Scientist: A loop phenylalanine, next to a histidine, marks this site on the beta-lactamase from a Thermotogota bacterium.

The target sequence is: MRITRHVYLVGSGHFGLSHAFDSSVYVVSCDDQLVMIDTGAGCEPEKIVENIEKENLEIEKLKTVLLTHSHADHSGGAHFFSENFGCDVFVSYLESDLVGTADERLLGLDVAKKSGFYSFDYVFHPCKRVKQLSDGDVVRCGKHVFKAIHVPGHSPGSLCFLIDLPEGRALFSGDTVFYDGVVGLLNIDTCDLSSYRKSIRKLDGLDVDMLFPGHGIFPVSRGQSHIDKAIDAMKRLQIPKNFI

The starting minibinder is: LLELAEAMKNGGYSAEEIFEYISYNIDIIEDVWDDDEIIEALEFVYDNTDDEELKEAIQSLIDYYESR

How do they meet?

Colleague: The binder's helix 1 lies against target M1, H14, F15 and I217, while helix 2 follows the target loop from I217 to R222. All structures and binding outcomes here are computational estimates, with no measurement behind them. Each round is compared with the template, meaning the best design so far.

Scientist: The first round is N25->F in helix 2. Binder N25 rests on target V220 and hydrogen-bonds to the V220 and S221 backbone and the S221 side chain. What happens?

Colleague: Predicted binding is greatly reduced. The variant has no reliable placement on the target, so its contacts are unknown. Phenylalanine's side chain cannot make those hydrogen bonds, which is a plausible cause.

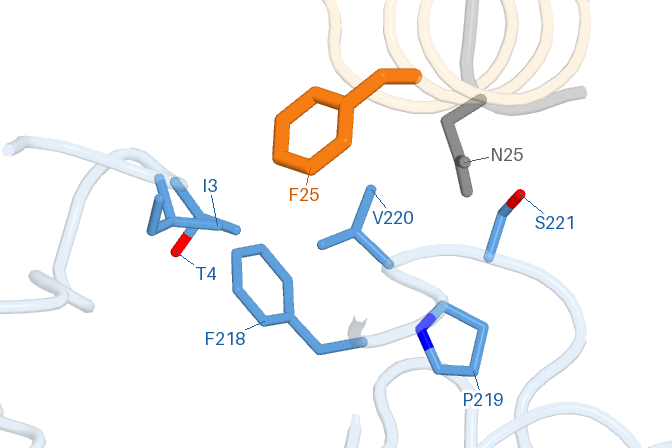
N25->F, overlaid on the earlier design's pose near target V220 and S221, with the old side chain gray, the new one orange and target residues blue. Only one of the repeated predictions is pictured each time, with dashes for its possible hydrogen bonds; the description keeps to bonds found in a majority of the models.

Scientist: What about N10->Y in helix 1, where the asparagine only grazes target H14 and F15?

Colleague: Predicted binding is improved, and this becomes the template. Y10 lies against target H14, F15 and G16, and its ring probably covers surface that asparagine leaves open. That seems to outweigh the loss of hydrogen bonds from binder Y24 to target S221 and binder N25 to target V220.

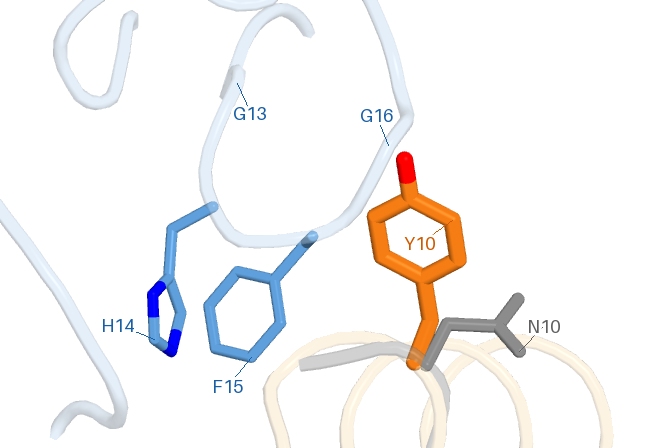
N10->Y beside target H14, F15 and G16.

Scientist: And N25->Y? The asparagine still touches target V220 and hydrogen-bonds to S221.

Colleague: There is a large reduction in predicted binding. Y25 contacts target I3 and V220 and bonds to the I3 backbone, but binder G11, Y13 and Y24 lose hydrogen bonds to target H14, I217 and R222, respectively. Some contacts to target S221 appear in exchange. Taken with the phenylalanine result, this suggests that a ring here is too bulky and shifts the binder.

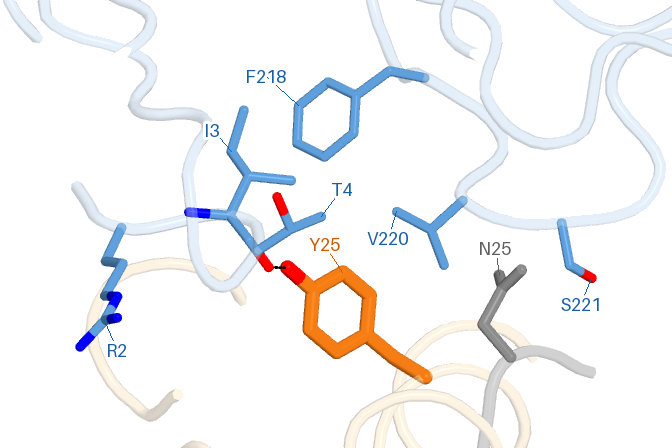
N25->Y near target I3, V220 and S221.

Scientist: How does Y10->S fare, replacing the ring that lies on target H14, F15 and G16?

Colleague: It reduces predicted binding, so Y10 stays. Serine makes no lasting contact with the target, which supports the idea that this position needs reach and a broad face.

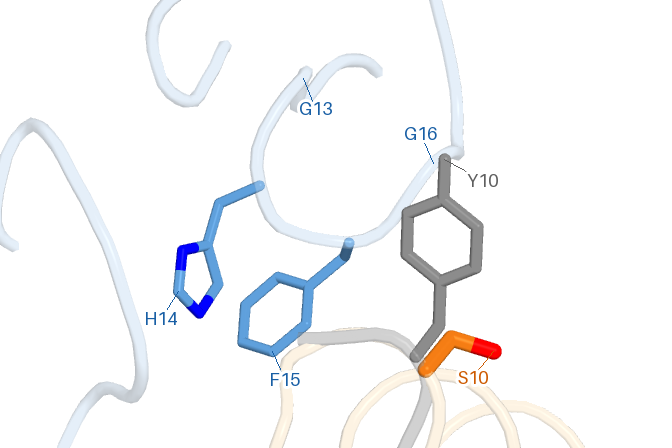
Y10->S beside target H14, F15 and G16.

Scientist: Binder G11, at the end of helix 1, hydrogen-bonds through its backbone to target H14. What does G11->T do?

Colleague: Predicted binding is sharply reduced. Threonine touches target H14 and F15, but the backbone bond disappears, as does binder Y10's contact with H14. Glycine probably allows a close approach or backbone shape that a branched side chain prevents.

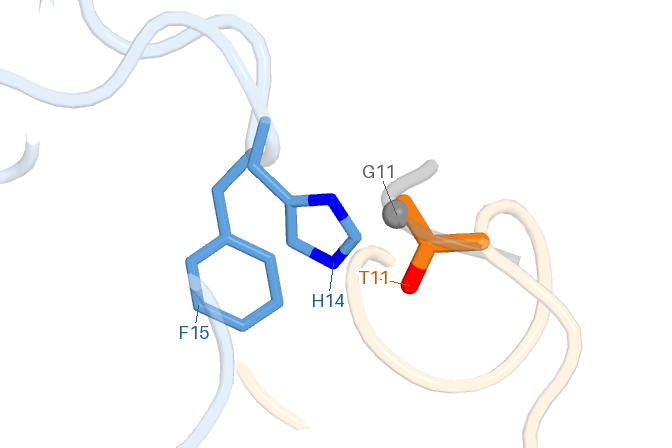
G11->T with target H14 and F15.

Scientist: In helix 2, binder I28 leans on target V220. What comes of I28->T?

Colleague: This mutation improves predicted binding and joins Y10 in the template. T28 still touches target V220, and it hydrogen-bonds to the V220 backbone and to S221. Threonine likely suits this loop by offering both a methyl group and a hydroxyl.

Other shifts may contribute. Binder Y24 gains hydrogen bonds to target S225 and H226, and binder N25 trades its bond to the target's S221 side chain for one to the V220 backbone. A salt bridge from binder E3 to target K54 is lost.

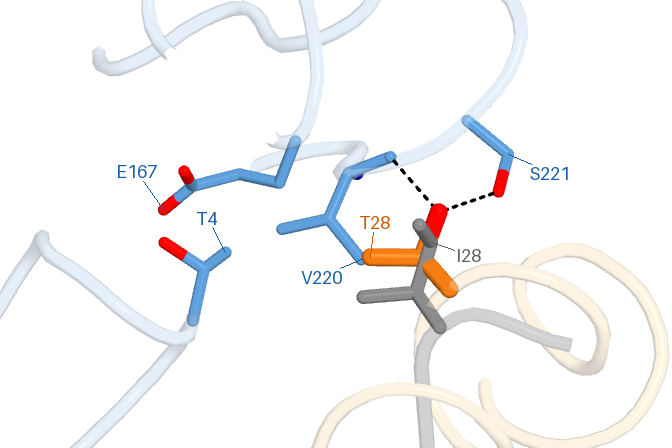
I28->T next to target V220 and S221.

Scientist: What about D34->S, at a binder loop position with no consistent target contact?

Colleague: Predicted binding is essentially unchanged, and the template keeps D34. Serine doesn't engage the target either.

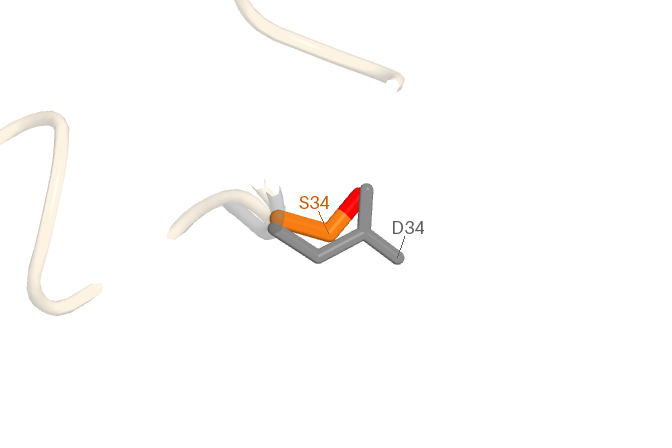
D34->S, with no target residue near enough to draw.

Scientist: Binder A7, in helix 1, sits against target F15. How about A7->F?

Colleague: That reduces predicted binding by a wide margin. F7 reaches target M1, F15 and L17, while binder Y10 loses contact with target H14. The ring may wedge into a space that suits alanine, disturbing the neighbouring fit even as it makes new contacts.

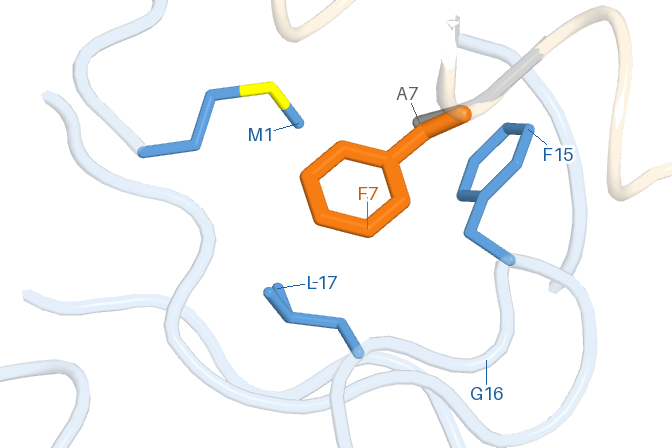
A7->F among target M1, F15 and L17.

Scientist: What of Y24->E in helix 2? The tyrosine lies against target R222 and hydrogen-bonds with R222, S225 and H226.

Colleague: Predicted binding stays about level, so Y24 remains. E24 keeps a bond from its backbone to target R222 and adds one to target Y179, while binder D27 forms a salt bridge with R222. The new polar contacts apparently offset those lost.

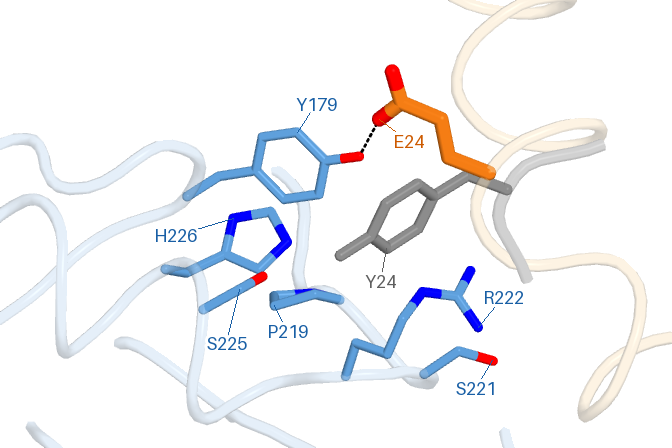
Y24->E with target Y179, R222, S225 and H226.

Scientist: In the same helix, binder Y21 touches target I217 and hydrogen-bonds to the F218 backbone. What follows from Y21->F?

Colleague: Predicted binding is reduced. F21 rests on target F218 without the hydrogen bond, and binder L4 picks up a contact with target I3. The mutation removes only a hydroxyl, so that group probably helps anchor the ring to the loop.

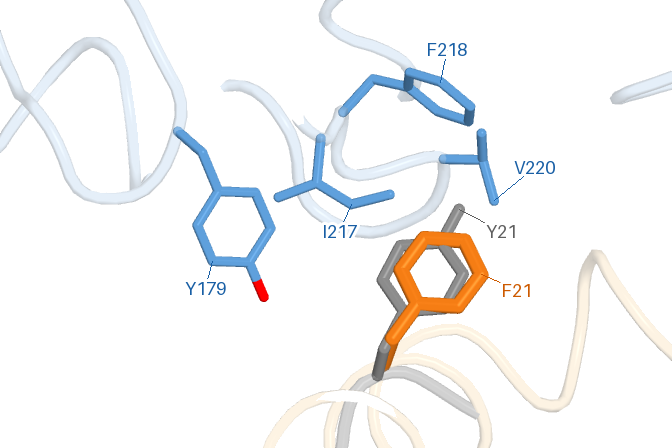
Y21->F near target I217 and F218.

Scientist: And S23->E, also in helix 2, where serine has no stable contact with the target?

Colleague: No real change appears in predicted binding, and S23 is kept. Glutamate finds no lasting partner on the target either.

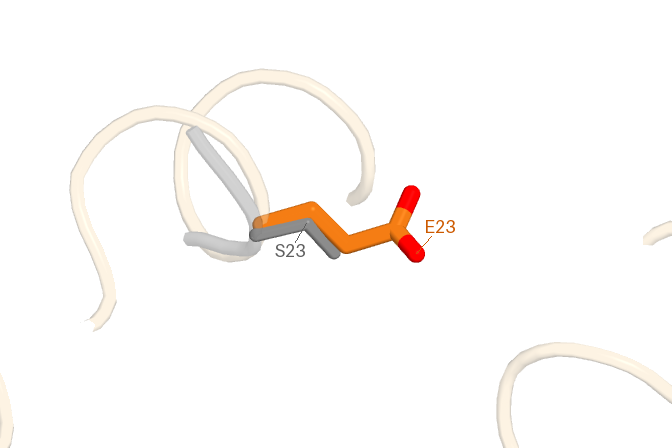
S23->E, with no target residue close enough to show.

Scientist: Binder E3, in helix 1, touches target M1 and sits near the like-charged target E55. What does E3->W give?

Colleague: Predicted binding is strongly reduced. W3 contacts target M1 and I3, and the pairing of negative charges is gone, so the contacts don't explain the result. Tryptophan may simply be too large there.

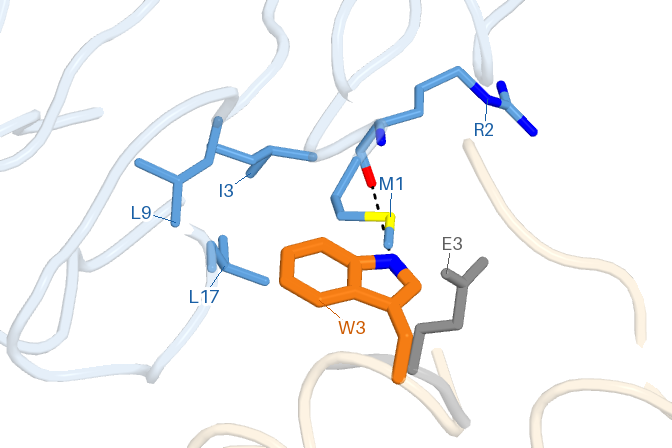
E3->W beside target M1 and I3.

Scientist: What about Y64->E in helix 4? That tyrosine makes no regular contact with the target.

Colleague: It leaves predicted binding much the same, and the template keeps Y64. Glutamate also stays clear of the target, presumably because the position lies outside the interface.

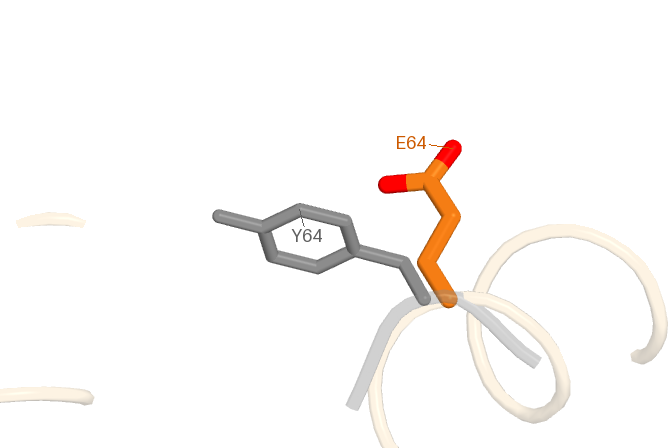
Y64->E, with no target residue in drawing range.

Scientist: E6->K reverses a charge in helix 1, where the glutamate has no persistent target partner. Does it matter?

Colleague: Predicted binding is practically unchanged, so E6 stays. Lysine gains no partner, which suggests the target is insensitive to this charge.

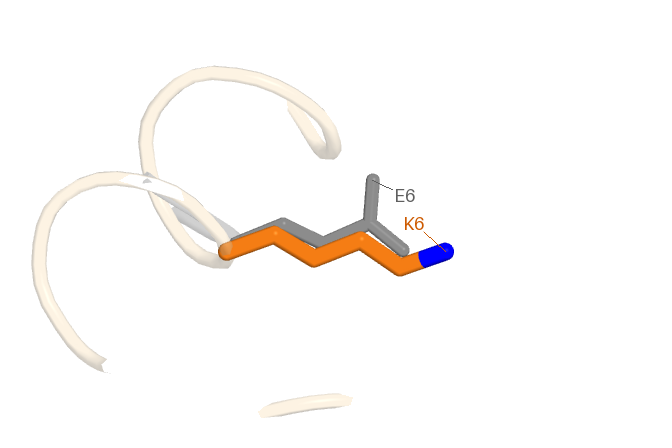
E6->K, with no target residue near enough to appear.

Scientist: Binder D31, in helix 2, forms a salt bridge with target R5. How does D31->Q turn out?

Colleague: Predicted binding holds roughly steady, and D31 is retained. Glutamine only brushes target R5, and binder Y24 loses its bond to target S225. The salt bridge seems to add little, perhaps because water competes for both charges.

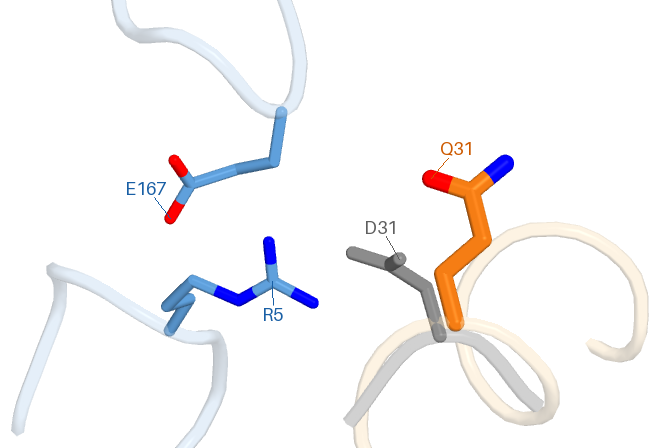
D31->Q near target R5 and E167.

Scientist: Which design comes out best overall?

Colleague: The one carrying N10->Y + I28->T, whose predicted binding is greatly improved over the start, with a confidently modelled interface.

Its sequence is: LLELAEAMKYGGYSAEEIFEYISYNIDTIEDVWDDDEIIEALEFVYDNTDDEELKEAIQSLIDYYESR

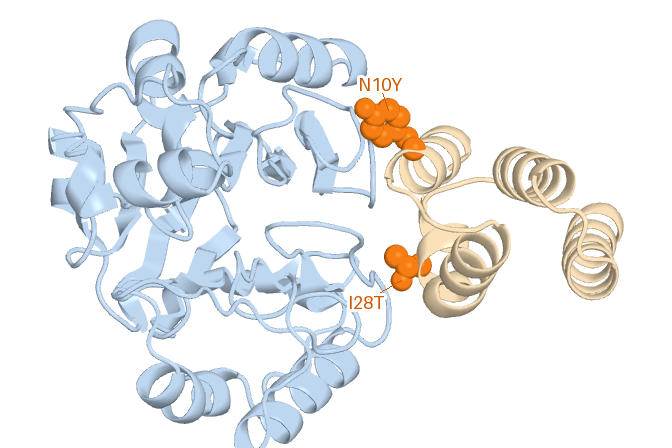
The whole final complex, with the target pale blue, the binder pale orange and the side chains from N10->Y + I28->T as orange spheres.

Scientist: So what does this target want from a binder?

Colleague: The predictions favor a close fit to two target loops. At target H14 to G16, they favor a broad ring such as binder Y10, with small neighbours at A7 and G11. Along target I217 to S221, they favor side chains that both pack and hydrogen-bond to the backbone: binder Y21 with its hydroxyl, and the compact, polar N25 and T28.

Binder position 24 accepts tyrosine or glutamate, position 31 can do without its salt bridge, and the mutations at 6, 23, 34 and 64 make little difference. The predictions argue against large aromatics at binder positions 3, 7 and 25, threonine at 11, shrinking Y10 to serine, and removing the hydroxyl of Y21.